The starting design is an antibody Fv directed at a putative sulfur carrier protein from Gammaproteobacteria, possibly a single domain of it. All structures and effects on binding described here come from computation, not experiment.

Target sequence: MSTIQVELPAALQPLADGAAVMALDGTSVGDALAALQARHLAVGQRILTRGGALREHVNIFLDEDDVRALAGLETPLAGYRRMTIVPSVAGG

Starting design: VH: QVQLQQSGAELMKPGASVKISCKATGYTFTDYDMEWVKQRPGHGLEWIGEIYPENGDTHYNEKFKGKATFTADKSSNTAYMQLSSLTSEDSAVYYCARRPPFGFYSPTYWGQGTSVTVSS VL: DIKMTQSPSSMYASLGERVTITCKASQDIEKYLNWFQQKPGKSPKTLIYRADRLADGVPSRFSGSGSGQDYSLTISSLEYEDMGIYYCLQLYDDTFTFGSGTKLEIK

Computed backbone of the complex, before any changes:
Amino acid sequence: MSTIQVELPAALQPLADGAAVMALDGTSVGDALAALQARHLAVGQRILTRGGALREHVNIFLDEDDVRALAGLETPLAGYRRMTIVPSVAGG
Amino acid sequence: QVQLQQSGAELMKPGASVKISCKATGYTFTDYDMEWVKQRPGHGLEWIGEIYPENGDTHYNEKFKGKATFTADKSSNTAYMQLSSLTSEDSAVYYCARRPPFGFYSPTYWGQGTSVTVSS
Amino acid sequence: DIKMTQSPSSMYASLGERVTITCKASQDIEKYLNWFQQKPGKSPKTLIYRADRLADGVPSRFSGSGSGQDYSLTISSLEYEDMGIYYCLQLYDDTFTFGSGTKLEIK
Repeated sequence: MSTIQVELPAALQPLADGAAVMALDGTSVGDALAALQARHLAVGQRILTRGGALREHVNIFLDEDDVRALAGLETPLAGYRRMTIVPSVAGG
Repeated sequence: QVQLQQSGAELMKPGASVKISCKATGYTFTDYDMEWVKQRPGHGLEWIGEIYPENGDTHYNEKFKGKATFTADKSSNTAYMQLSSLTSEDSAVYYCARRPPFGFYSPTYWGQGTSVTVSS
Repeated sequence: DIKMTQSPSSMYASLGERVTITCKASQDIEKYLNWFQQKPGKSPKTLIYRADRLADGVPSRFSGSGSGQDYSLTISSLEYEDMGIYYCLQLYDDTFTFGSGTKLEIK
């Protein structure tokens, strides 16, 4: 179980009562996102599909590492300090 | 242990409406989505949609919009599906199934099914 | 909607045989796929979730594999109680879709 500092993009902050950063606990990226969704359902709905997959236009970084280049939502949090949620720009 | 108990079989006339219940035990009802699935003989399984009982949010397969309506009663831990304007095409077995909102970590649990027969 | 192509539609196999059933998705579904077994007259039962994780109480002769668009369910040694219809289900997007099913009969 690890604690990670989660940074929200400006567009999602109103859905999180204005929070730009929050501490979340979990073993994996997916665990932290489940905790985020439980605290702020609308934020979770913008990040994950109803089936729990990361939406194609959303990227997640652990420190500087793109989780899609790692194990995706199953990527362990241990060893990381920051999770950044970033909407991707069309054109990829 | 998780259990989903559905209401009994229904014999219906064309044009009527029917309401199927799905009572949940063994878990916190408001923490999980409830799925509804249709099975006609020889046609396999079709996803109708889901409801999140905590806030009543629904999502329907486009094919079933206007046909199916979901509700949930938090006080009795029971989900409902109403089928309107019944035709012979609605004769099927209907299942409820539980899924967590973050579903890739948990298996789906199923009710026993409710047979609806629409006579001509 | 993501289309799921399941094959074969039906098959016969002998006791003790290794059986493989496949599902192909119309796009990458990142292992958001479940397998279900439905015995005659019964409701479906979850066998495998997240493509390769065995559900509680399911015999170890069942296994799942795959990634991307291509997924398989394997029964390592077929038993009489394994007769029934097998379905895959993708849960990747906001509209879930089943495969068409595979009827498994023992000769």

Numbering runs sequentially along each chain. The Fv sits over the target loop from L48 to R55. Target R50 is surrounded by VH E50, H59 and R99 and by VL D94 and F96, while VL Y32 and Y92 lie against target A53. To one side, VH F102 and F104 cover nonpolar residues, and VL R50 and R53 form salt bridges with target E74.

## Isoleucine at VL 92

Q: What does VL Y92→I do?

A: Predicted affinity is about the same, and the parent, meaning the best design so far, is unchanged. This CDR-L3 tyrosine hydrogen-bonds to target T49 through its backbone and rests against target A53. Isoleucine does both, which suggests that the ring is dispensable.

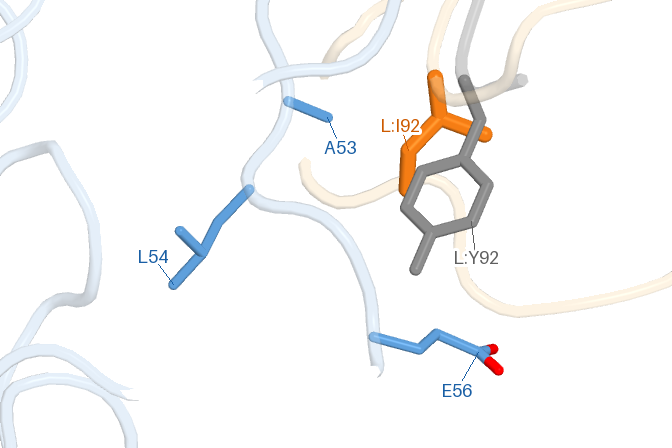
VL Y92→I near target A53, L54 and E56, with the old side chain gray, the new one orange and target residues blue. These views use one predicted model apiece and draw its polar contacts as dashes; the description keeps to bonds found in a majority of the models.

## Asparagine at VL 92

Q: How does VL Y92→N compare?

A: It is predicted to bind about as well as the parent, which stays. Asparagine keeps the backbone bond to target T49 but loses the contact with A53, and VH F102 loses its contacts with target L48 and G52. The backbone bond, shared by all three residues, may matter more than the side chain.

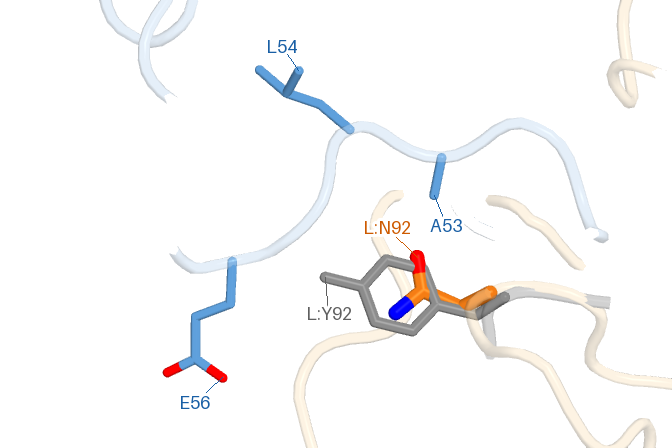
VL Y92→N beside target A53, L54 and E56.

## VL 32 and VL 96

Q: What happens with VL Y32→V + VL F96→N?

A: Predicted affinity decreases, and both swaps are dropped. In the parent, Y32 of CDR-L1 hydrogen-bonds to the backbone of target G52 and covers G52 and A53, while F96 of CDR-L3 lies against target R50 and G51. Glycines leave a flat surface that suits aromatic rings, so losing either ring could be responsible. The candidate has no reliable pose to examine.

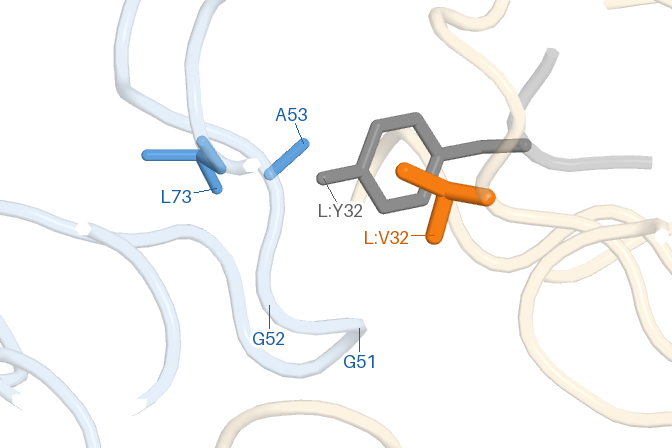
VL Y32→V with target G51, G52, A53 and L73.

## VH 105 and VL 96

Q: What comes of VH Y105→H + VL F96→T?

A: The candidate is a poorer predicted binder and is set aside. Y105 in CDR-H3 only grazes target S28, G30, L73 and E74, whereas F96 sits against the central loop. Threonine would probably cover less of that loop, but the pose is uncertain and the two effects cannot be separated.

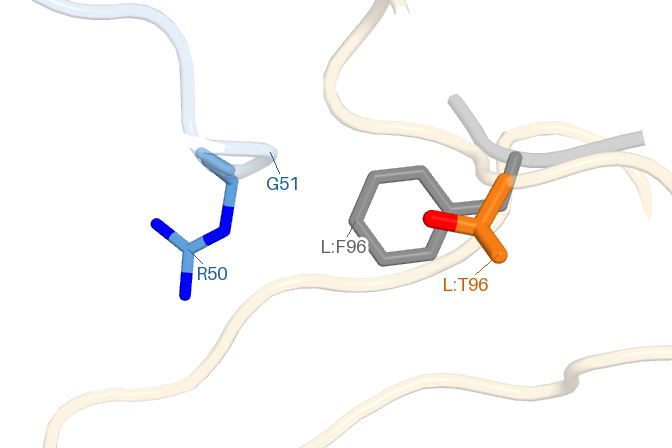
VL F96→T near target R50 and G51, with the candidate laid onto the parent's pose.

## VH 105 and VL 93

Q: How does VH Y105→F + VL D93→S fare?

A: It is predicted to bind worse, so the parent remains. One swap removes a hydroxyl, and the other removes a negative charge that lies loosely beside target T49, R50 and G51. Neither original residue makes much contact, and with no dependable pose the loss is unexplained.

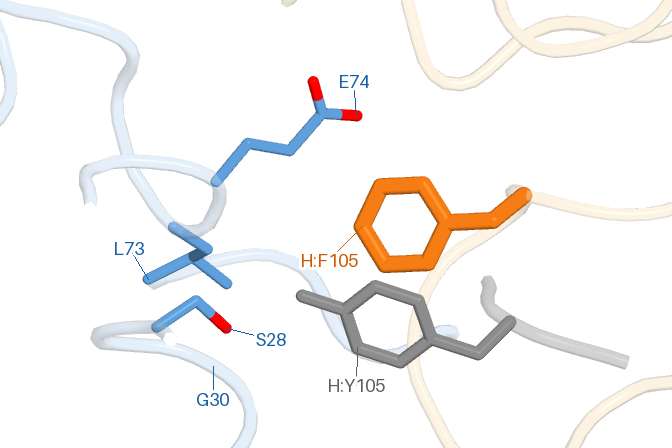
VH Y105→F with target S28, G30, L73 and E74.

## Leucine at VL 96

Q: What is the effect of VL F96→L alone?

A: The swap is expected to reduce affinity and is not kept. Leucine is still hydrophobic, but lacks the flat face that phenylalanine offers target R50 and G51. The candidate cannot be placed with confidence, so a need for that shape is an inference.

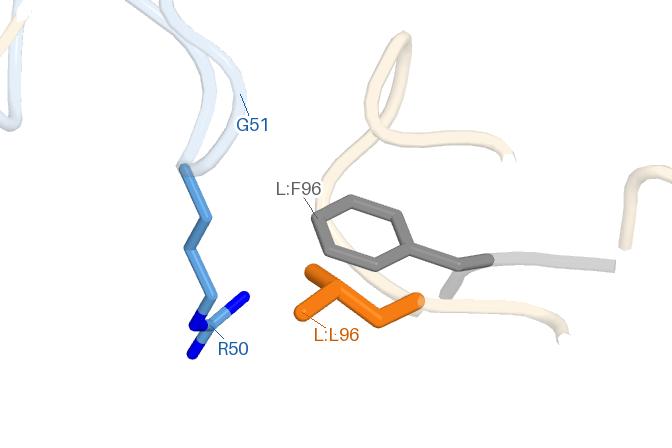
VL F96→L beside target R50 and G51.

## Valine at VH 55

Q: What does VH N55→V change?

A: Predicted affinity increases, and this candidate becomes the parent. The CDR-H2 residue only brushes target L41, both before and after. A nonpolar side chain may be a more suitable neighbor for leucine, though no new contact accounts for the gain.

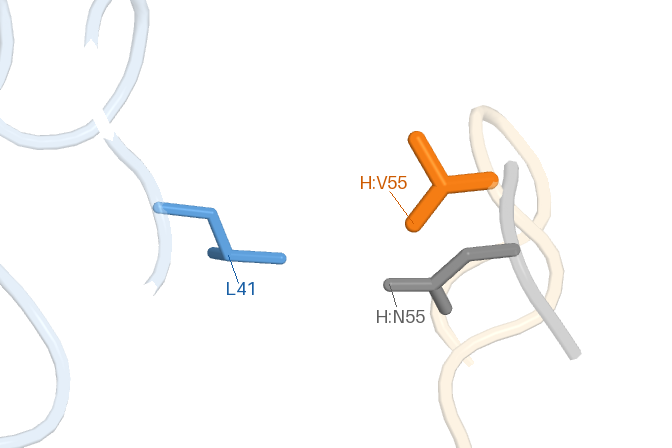
VH N55→V next to target L41.

## VH 50 and VL 93

Q: What follows from VH E50→D + VL D93→N?

A: The result is a better predicted binder, and both swaps carry forward. In the current parent, VH E50 of CDR-H2 touches target R50 but lacks the salt bridge seen at the start. The shorter aspartate makes both the contact and the bridge. VL N93, like the aspartate it replaces, only skims target T49, R50 and G51. The bridge is a plausible cause, but neither swap is tested alone.

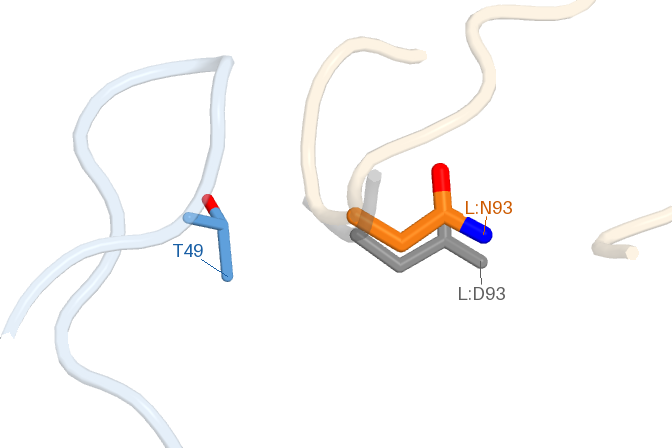
VL D93→N near target T49.

## Aspartate at VH 99

Q: What does VH R99→D do?

A: Predicted affinity is much lower, and the swap is discarded. R99 in CDR-H3 puts a positive charge near target R50, but it also hydrogen-bonds to that residue's backbone. Aspartate makes no lasting target contact. It is shorter and cannot donate such a bond, which apparently outweighs any relief from charge repulsion.

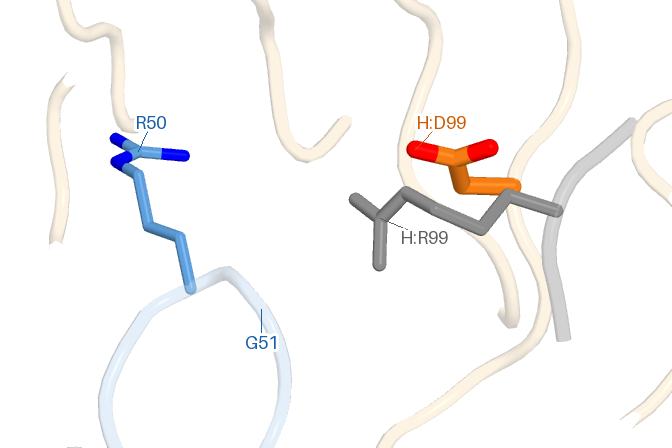
VH R99→D with target R50 and G51.

## Arginine at VH 104

Q: How does VH F104→R turn out?

A: Predicted affinity is essentially unchanged, and the parent stays. In this parent, F104 of CDR-H3 lies only lightly against target G52 and E74, and arginine is just as loosely placed near target A34. The like-charge approach of VH R99 to target R50 also disappears, with no evident benefit. Position 104 seems to contribute little in this setting.

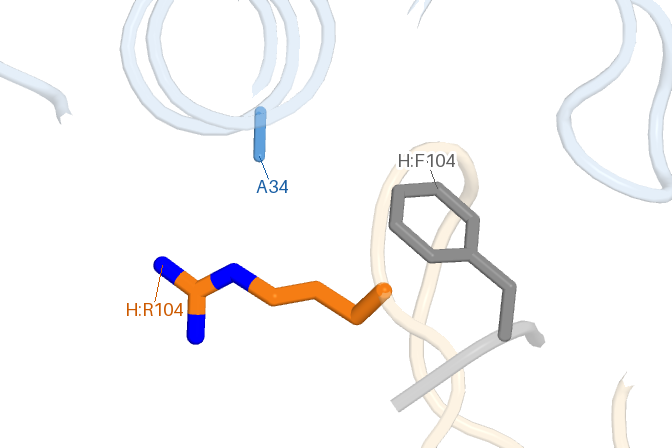
VH F104→R near target A34, with the parent laid onto the new pose.

## Glutamate at VL 94

Q: What happens with VL D94→E?

A: The candidate is predicted to bind far worse and is dropped. D94 in CDR-L3 lies against target R50, hydrogen-bonds to its backbone and forms a salt bridge with target R55. Glutamate has the same charge and one more methylene, yet yields no trustworthy pose. These interactions probably depend on the exact reach of aspartate.

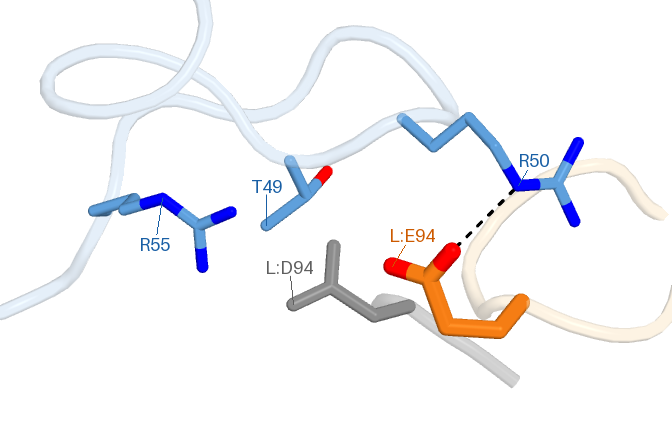
VL D94→E with target T49, R50 and R55.

## Serine at VH 103

Q: What is the outcome of VH G103→S?

A: This swap is expected to enhance affinity and joins the parent. G103 makes a backbone-to-backbone hydrogen bond with target G51, while serine has no persistent target contact, so the contacts do not explain the gain. Serine might restrict the flexibility of CDR-H3 in a useful way.

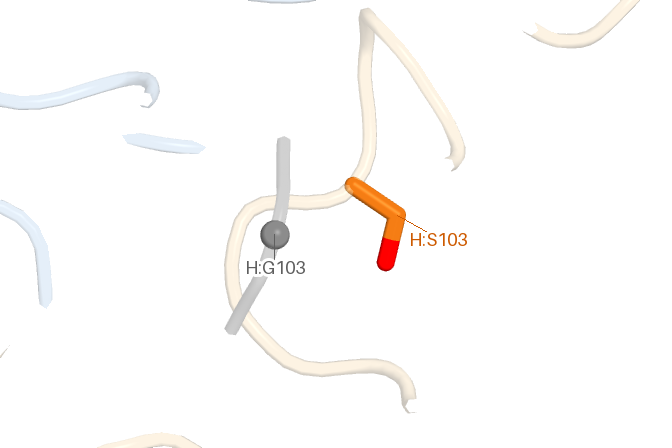
VH G103→S, with the parent laid onto the new pose and no target residue close enough to draw.

## VL 32 and VL 94

Q: How does VL Y32→A + VL D94→E fare?

A: Predicted affinity decreases sharply, and neither swap is kept. Alanine removes the ring over target G52 and A53 and the hydroxyl that bonds to G52, while glutamate again lengthens the partner of target R50 and R55. No reliable pose emerges. D94→E alone already causes a large predicted loss, so the cost of alanine is unknown.

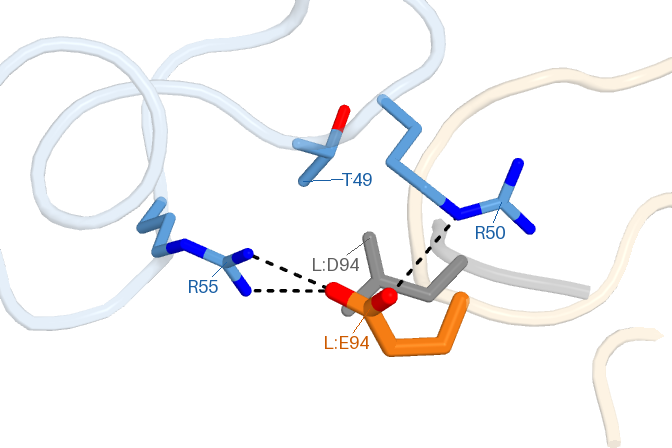
VL D94→E, from the double swap, beside target T49, R50 and R55.

## VH 58 and VL 32

Q: What comes of VH T58→I + VL Y32→R?

A: It is a much poorer predicted binder, so the parent stands. T58 in CDR-H2 grazes target R50, and isoleucine makes no regular contact. Arginine at VL 32 keeps the hydrogen bond to target G52 and the contact with A53, but no longer lies over G52. VH D57 also loses contact with target L41, as does VL Y92 with target E56. The missing ring may matter, though either swap could be responsible.

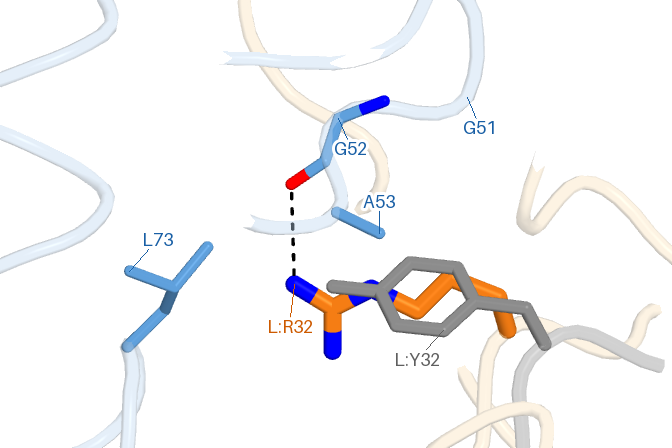
VL Y32→R with target G51, G52, A53 and L73.

## Tyrosine at VL 96

Q: What does VL F96→Y do?

A: Predicted affinity is far lower, and phenylalanine stays. Tyrosine preserves the ring that meets target R50 and G51 and adds only a hydroxyl. The pose is uncertain, but together with the leucine result this suggests a snug site that suits a flat ring and has no room for an extra polar group.

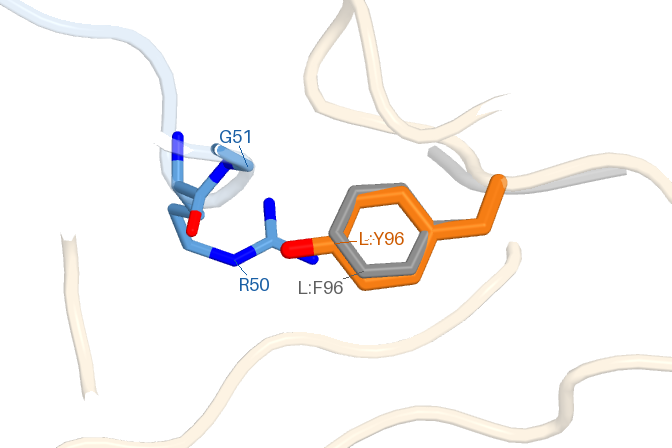
VL F96→Y beside target R50 and G51.

## Leucine at VH 101

Q: What is the effect of VH P101→L?

A: Predicted affinity is higher, and the swap is kept. This CDR-H3 proline has no consistent target contact, whereas leucine reaches A34 on a target helix. The added nonpolar contact is a likely reason, although replacing proline may also let the loop adjust.

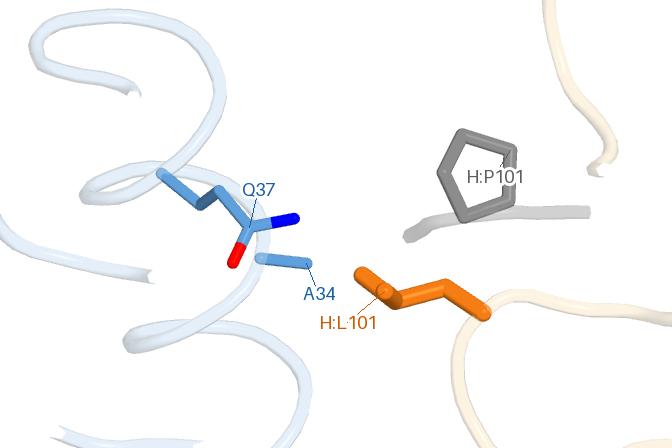
VH P101→L near target A34 and Q37.

## The resulting design

The best design combines VH E50→D + VH N55→V + VH P101→L + VH G103→S + VL D93→N, and is predicted to bind far better than the start.

Final design: VH: QVQLQQSGAELMKPGASVKISCKATGYTFTDYDMEWVKQRPGHGLEWIGDIYPEVGDTHYNEKFKGKATFTADKSSNTAYMQLSSLTSEDSAVYYCARRPLFSFYSPTYWGQGTSVTVSS VL: DIKMTQSPSSMYASLGERVTITCKASQDIEKYLNWFQQKPGKSPKTLIYRADRLADGVPSRFSGSGSGQDYSLTISSLEYEDMGIYYCLQLYNDTFTFGSGTKLEIK

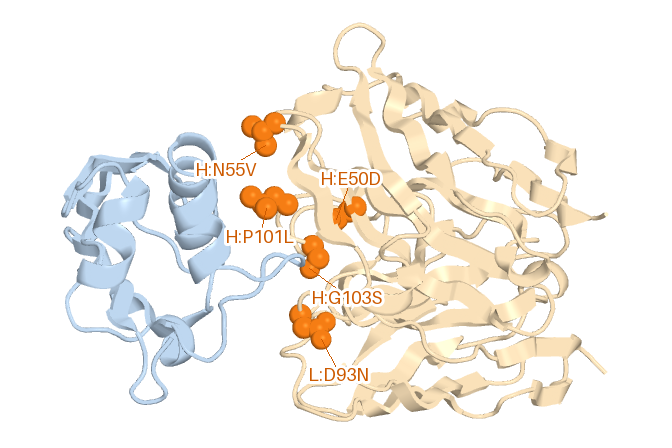
The whole final complex, with the target pale blue, the binder pale orange and side chains that differ from the start as orange spheres.

## What the predictions favor

The confidently modelled final interface centers on target R50. The predictions favor short acidic side chains around it: VH D50 and D57 form salt bridges with it, and VL D94 bonds to its backbone while pairing with target R55. They also favor the long hydrogen-bond donor VH R99, despite its charge.

Along target G51 to A53, the preferred cover is aromatic: phenylalanine at VL 96 and, on evidence from paired swaps only, tyrosine at VL 32. Nonpolar VH L101 and F102 cover target A34, with F102 extending to L48 and L73. VL R50 and R53 pair with target E74, and VH Y105 hydrogen-bonds to target D31, though none of these three is changed alone.

VL 92 and VH 104 tolerate the swaps tried, and valine at VH 55 and serine at VH 103 are favored for reasons the contacts leave open. The predictions argue against lengthening VL D94, reversing the charge of VH R99, or replacing VL F96, even with residues as similar as leucine or tyrosine.